# A minibinder against a helical patch of mRNA interferase

A phenylalanine, the second of an adjacent pair, projects from a helix of the target, an mRNA interferase from Eubacteriales. A 92-residue minibinder is modelled against this ring and its surroundings.

Target sequence: MNNYKDVRRGDVCIADLGMDGIGCEQQGKRPVLILQNDVGNFFSPTVTIVPITSSLKKKDLPTHYVLQHADFMNRTSMLLAESVRTIDKRRLRRIIGHLDDMDMNGAEEAIEKQLGFTIPDAVEAP

Starting binder: PSAELLRLREQVIDELAEQAAEGAPQKDLERFLELVFEAAGDREGAEKMRKDFRALGISDAASMRAFARKWLTRSKGNTESAMRFFLSYALQ

Folding the sequences together gives this model.
């Protein structure tokens, strides 16, 4: 039985996203970044994650971030911030690594763009 | 300290003592209190508290209550908003 209170923000886990995805949704067993704050990681039955793929299509998109220092990954891999979602912790299988500060900053920048926190034109309007 | 901050501290202390009484593992009691300090922005206090907790081996409600009261009273962070954030998760 896994202790789901052990996950921390910045962990990379294998998660079972299921086979019921629609369209561009990520599915199957794949690595995910734990993005949720650590209070939520301790108490909540759910966790907010970002899927990671070895398919480097459209790596220039501002919501994509190619991991630079993740030696625990078998292949060069990319975060898909546009696919951020909350899942039940029972979908987590195992922790395989943890992002360093540089990769975590890159992930956070991609999330800020996905969620609109980085605001180029709208903020500049008088 | 404000009356609201004192009330929030007592809620955290009561929850920790209850979890200790229910047999929560020591590592979970330690992490619970560590997260309160981190939410308050007091990482230095969290580290010192964690070392003290491990040295004492606290495992019952009375000891947990005394320990939590000692350490939460000493916390130097921005604690009122942090306690509300923390309790929104802990008491759901």
């Amino acid at each position: 039985m896994n202790n789901y209170k052990d996950v921390r923000r910045g962990d990379v886990c294998i998660a079972d996203l299921g086979m019921d995805g629609i369209g561009c949704e990520q599915q199957g067993k794949r690595p995910v970044l734990i993005l949720q704050n650590d209070v939520g990681n301790f108490f909540s039955p759910t966790v907010t994650i970002v899927p990671i793929t070895s398919s480097l299509k459209k790596k220039d998109l501002p919501t994509h971030y190619v991991l630079q220092h993740a030696d625990f990954m078998n292949r060069t891999s990319m975060l898909l911030a546009e696919s951020v979602r909350t899942i039940d912790k029972r979908r987590l299988r195992r922790i395989i690594g943890h992002l360093d500060d540089m990769d975590m900053n890159g992930a956070e920048e991609a999330i800020e763009k996905q969620l609109g926190f980085t605001i180029p034109d709208a903020v500049e309007a008088p | 300290p404000s009356a609201e901050l004192l009330r929030l501290r007592e809620q955290v202390i009561d929850e920790l003592a209850e979890q200790a009484a229910e047999g929560a593992p020591q590592k979970d009691l330690e992490r619970f209190l560590e997260l309160v300090f981190e939410a308050a922005g007091d990482r230095e206090g969290a580290e010192k508290m964690r070392k003290d907790f491990r040295a004492l081996g606290i495992s019952d409600a009375a000891s947990m209550r005394a320990f939590a009261r000692k350490w939460l009273t000493r916390s130097k962070g921005n604690t009122e908003s942090a306690m509300r954030f923390f309790l929104s998760y802990a008491l759901q």

That ring is Phe43. With Val39 and Phe42 it forms a nonpolar patch on the target, bordered by Lys5, Asp6, Arg8, Asn37 and Asp38 and facing binder helices 2 and 5. All structures and binding effects here are computed, and none is measured.

Each step makes one swap in the reference, the best binder so far, which initially is the starting design.

## Step 1: L35K

Binder Leu35, in helix 2, rests against target Asp38, Val39 and Phe42. What does lysine do here?

Prediction: The variant scores far below the reference and cannot be placed reliably. Burying a charge beside nonpolar side chains probably costs more than pairing with Asp38 could repay.

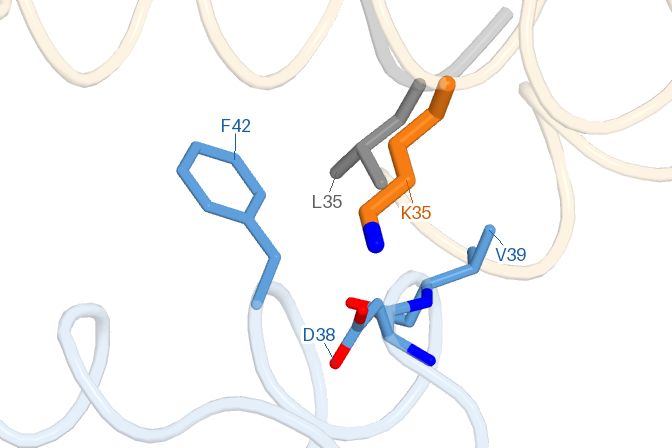
L35K overlaid on the earlier design's pose, with the old side chain gray, the new one orange, and target Asp38, Val39 and Phe42 blue. Each close-up shows one of several predicted models, with close polar atoms joined by dashes; the text goes by what most predictions agree on, which may be fewer bonds.

## Step 2: F85H

Binder Phe85, in helix 5, touches target Val39. How does histidine compare?

Prediction: It scores below the reference. The binding geometry is uncertain, but a smaller, more polar ring may suit valine's methyl groups less well.

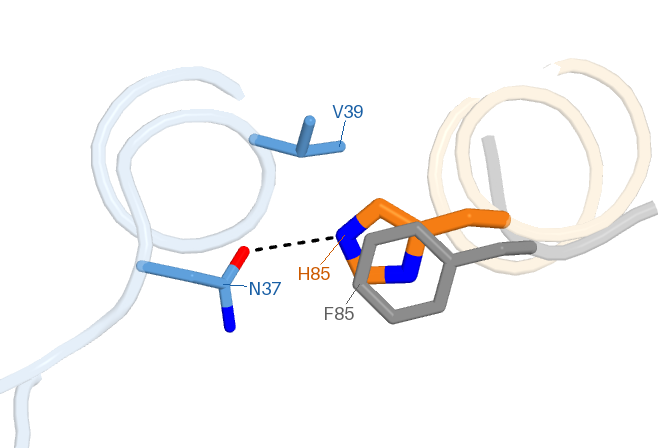
F85H beside target Asn37 and Val39.

## Step 3: F85V

What if valine replaces the same Phe85 ring against target Val39?

Prediction: A loss is predicted, with no dependable placement. Valine is nonpolar but presumably too short to fill the ring's space.

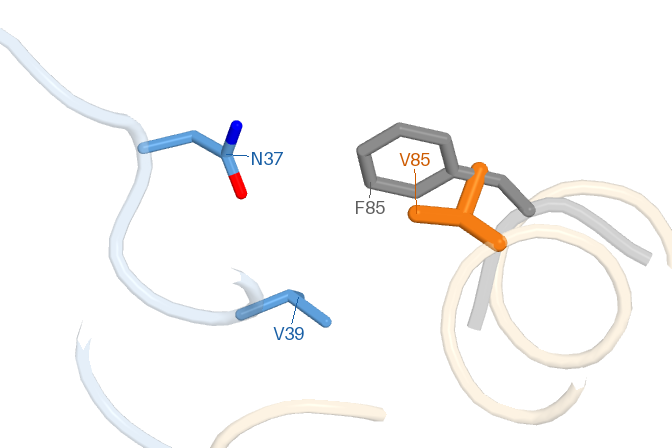
F85V with target Asn37 and Val39.

## Step 4: A90W

Binder Ala90, in helix 5, meets target Phe43. What follows from a swap to tryptophan?

Prediction: A large loss follows, and the modelled complex becomes unreliable. The bulky indole likely crowds a space suited to a methyl group.

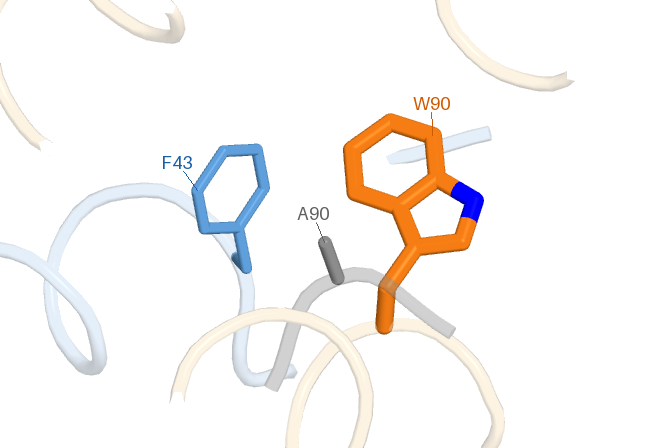
A90W next to target Phe43.

## Step 5: W71Y

Binder Trp71, in helix 4, has no lasting contact with the target. How does tyrosine fare?

Prediction: It scores above the reference, and W71Y is carried forward. Tyr71 makes no consistent contact either, so the interface does not explain the gain.

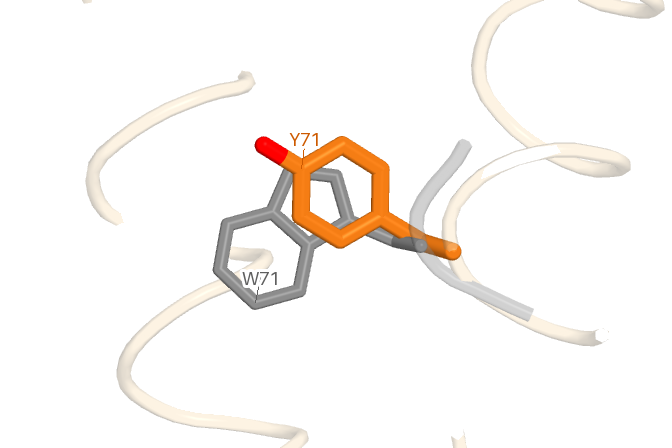
W71Y, with no target residue near enough to draw.

## Step 6: A39W

Binder Ala39, in helix 2, does not regularly touch the target. What happens with tryptophan?

Prediction: The design scores far below the reference, and its position on the target is unclear. A large, rigid ring may obstruct the edge of the interface.

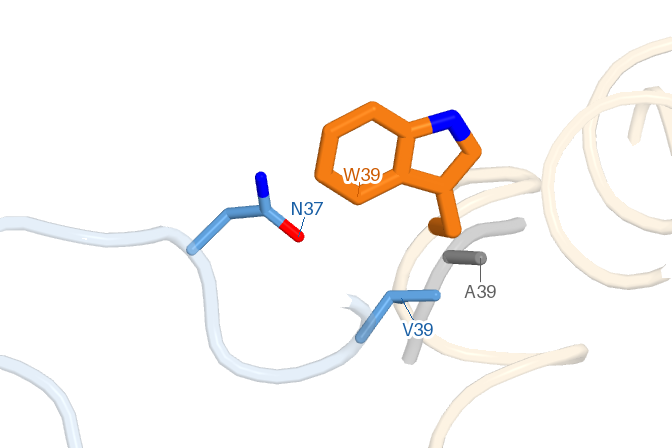
A39W near target Asn37 and Val39.

## Step 7: F85T

Binder Phe85 still leans on target Val39. Where does threonine rank?

Prediction: It scores far below the reference, without a trustworthy pose. Threonine is as short as valine and adds a hydroxyl, which may compound poor reach with unwanted polarity.

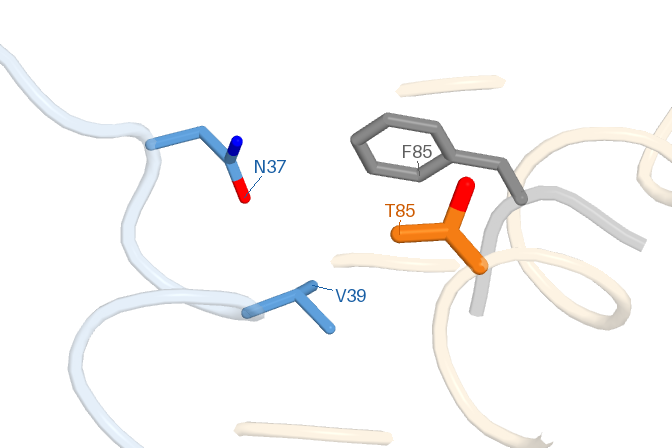
F85T alongside target Asn37 and Val39.

## Step 8: F32M

Binder Phe32, in helix 2, lies against target Phe42 and Phe43. What does methionine change?

Prediction: A large gain makes this the new reference. Met32 touches the same rings, and its flexible chain perhaps fits them more comfortably. Elsewhere, binder Lys27 loses its salt bridge to target Asp6, and binder Phe86 loses contact with target Val39, suggesting that neither interaction is essential.

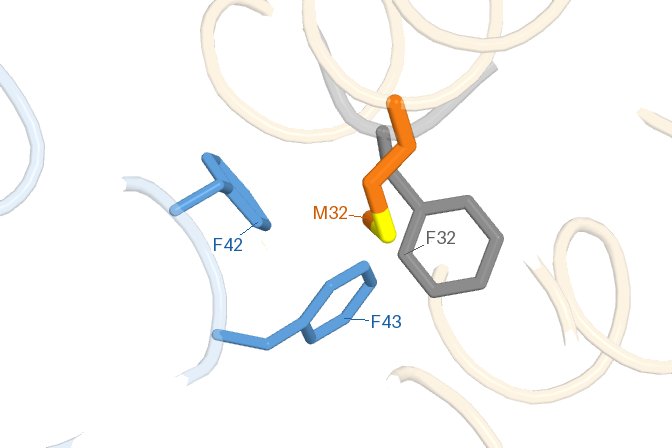
F32M with target Phe42 and Phe43.

## Step 9: Y89L

Binder Tyr89, in helix 5, hydrogen-bonds to target Asn37 and covers Val39, Gly40 and Phe43. How does leucine do in its place?

Prediction: It scores below the reference. Leu89 keeps Val39 and Phe43 but loses Asn37 and Gly40, probably because a short, branched chain cannot span the same surface.

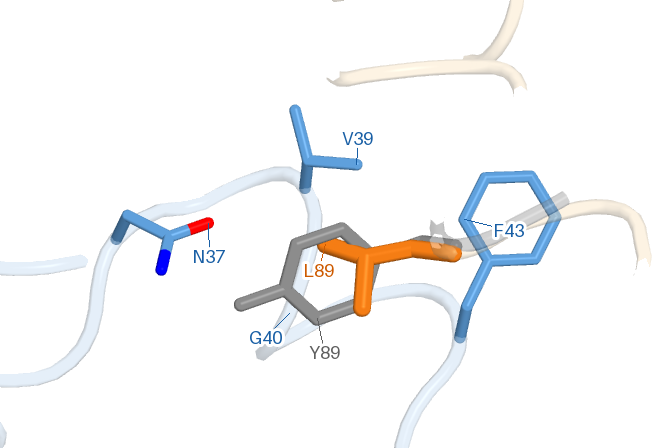
Y89L among target Asn37, Val39, Gly40 and Phe43.

## Step 10: Y89H

And if histidine replaces Tyr89, with its bond to target Asn37 and its contacts along the helix?

Prediction: This also brings a loss. His89 reaches only target Val39 and Phe43, so a five-membered ring seems too small, despite its capacity for hydrogen bonding.

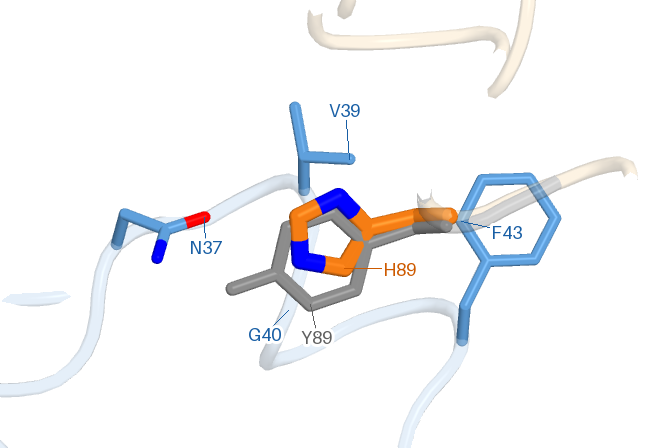
Y89H with target Asn37, Val39, Gly40 and Phe43.

## Step 11: E15F

Binder Glu15, in helix 1, has no regular partner on the target. What is the effect of phenylalanine?

Prediction: The variant scores above the reference and replaces it. Phe15 reaches target Phe43, bringing helix 1 into the interface and likely shielding more of that ring from water.

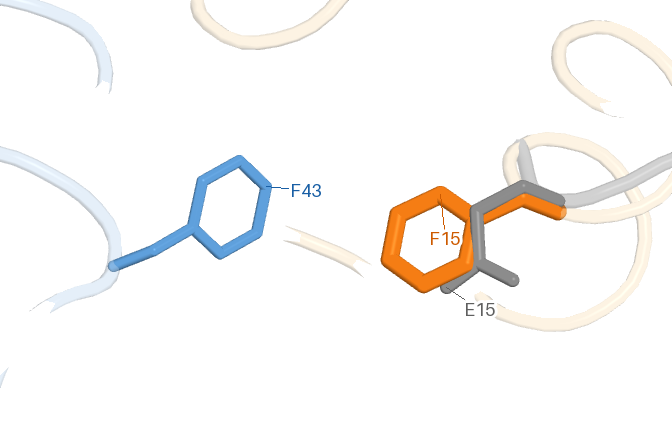
E15F beside target Phe43.

## Step 12: A39Q

Binder Ala39 still lacks a persistent target contact. What does glutamine do there?

Prediction: It scores about level with the reference, so alanine stays. Gln39 touches target Val39 without evident benefit. Its flexibility may avoid the crowding suspected for tryptophan, although the reference has changed since that step.

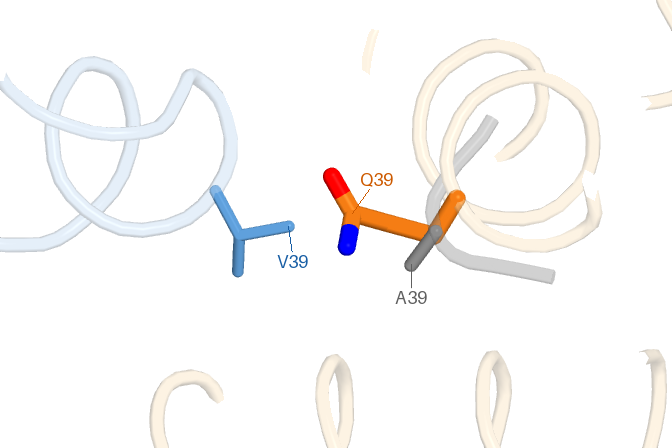
A39Q near target Val39.

## Step 13: A90M

How does the design respond when binder Ala90, against target Phe43, becomes methionine?

Prediction: It scores below the reference, although Met90 still touches Phe43. Together with the larger loss for tryptophan, this suggests that room here is limited.

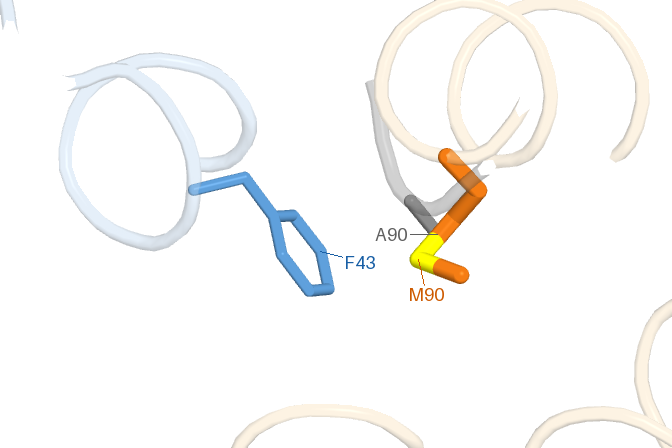
A90M next to target Phe43.

## Step 14: K27S

Binder Lys27, in helix 2, now only grazes target Asn3 and Asp6. What does serine bring?

Prediction: There is little change, and lysine is retained. Ser27 makes no sustained target contact, so the lysine apparently contributes little by this stage.

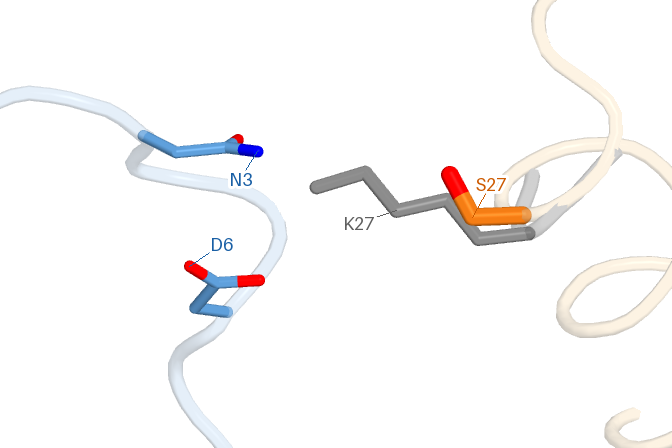
K27S with target Asn3 and Asp6.

## Step 15: Y89F

Binder Tyr89 spans target Val39, Gly40 and Phe43 and hydrogen-bonds to Asn37. What happens when phenylalanine removes its hydroxyl?

Prediction: The variant roughly ties the reference, which keeps tyrosine. Phe89 loses the hydrogen bond but still touches all those residues. Set beside leucine and histidine, this implies that the six-membered ring matters more than the bond.

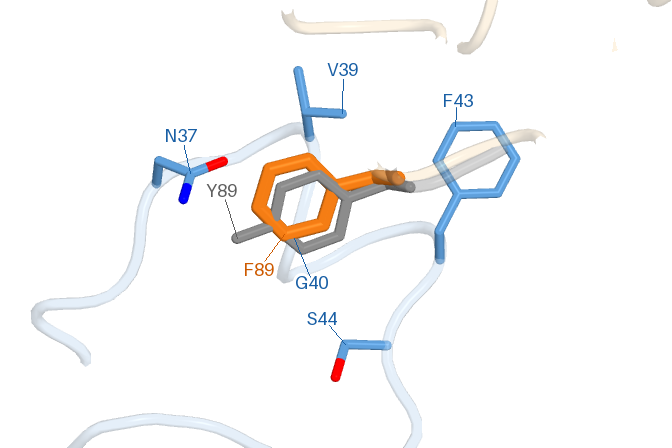
Y89F among target Asn37, Val39, Gly40, Phe43 and Ser44.

## Step 16: F85M

Binder Phe85 now contacts target Asn37 as well as Val39. How does methionine compare?

Prediction: The result is a loss. Met85 stays against Asn37 but gives up Val39. As with histidine, valine and threonine, the likely shortfall is the absence of a broad, nonpolar face.

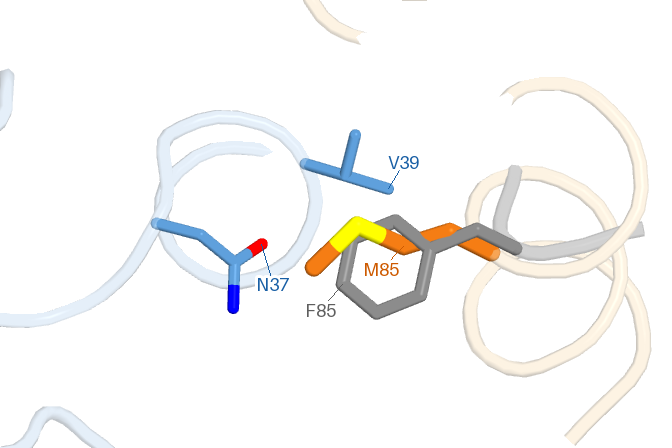
F85M beside target Asn37 and Val39.

## E15F/F32M/W71Y

The best design of the series carries E15F/F32M/W71Y. It scores far above the start, and its interface is predicted with confidence.

Final binder: PSAELLRLREQVIDFLAEQAAEGAPQKDLERMLELVFEAAGDREGAEKMRKDFRALGISDAASMRAFARKYLTRSKGNTESAMRFFLSYALQ

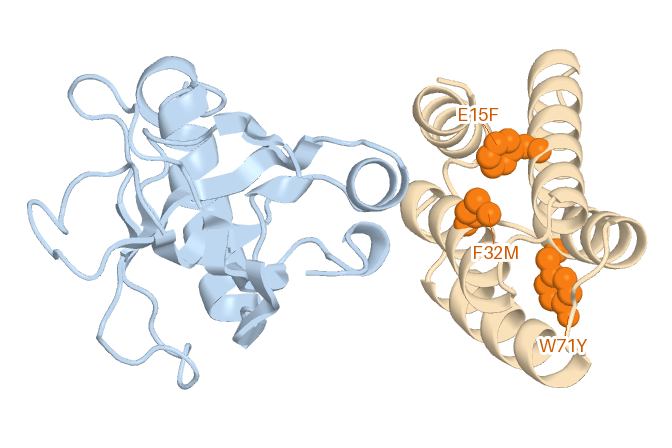
The whole final complex, with the target pale blue, the binder pale orange, and the E15F/F32M/W71Y side chains as orange spheres.

## What this target wants

The predictions favor closely fitted nonpolar cover for target Val39, Phe42 and Phe43. On binder helix 2, that means flexible methionine at 32 and leucine at 35. On helix 5, it means phenylalanine at 85, tyrosine or phenylalanine at 89, and small alanine at 90. Binder Phe15 adds cover over target Phe43, which binder Phe86 also touches. Tyrosine is preferred to tryptophan at binder position 71, for reasons the contacts do not reveal.

At the rim, binder Asp28 and Arg31 form modelled salt bridges with target Lys5 and Asp38, respectively. Like charges also meet, with binder Arg31 near target Arg8 and binder Glu38 near target Asp38, but no swap tests these pairings.

For predicted binding, the things to avoid in the binder are lysine at 35, tryptophan at 39, bulk at 90, and smaller side chains in place of the six-membered rings at 85 and 89.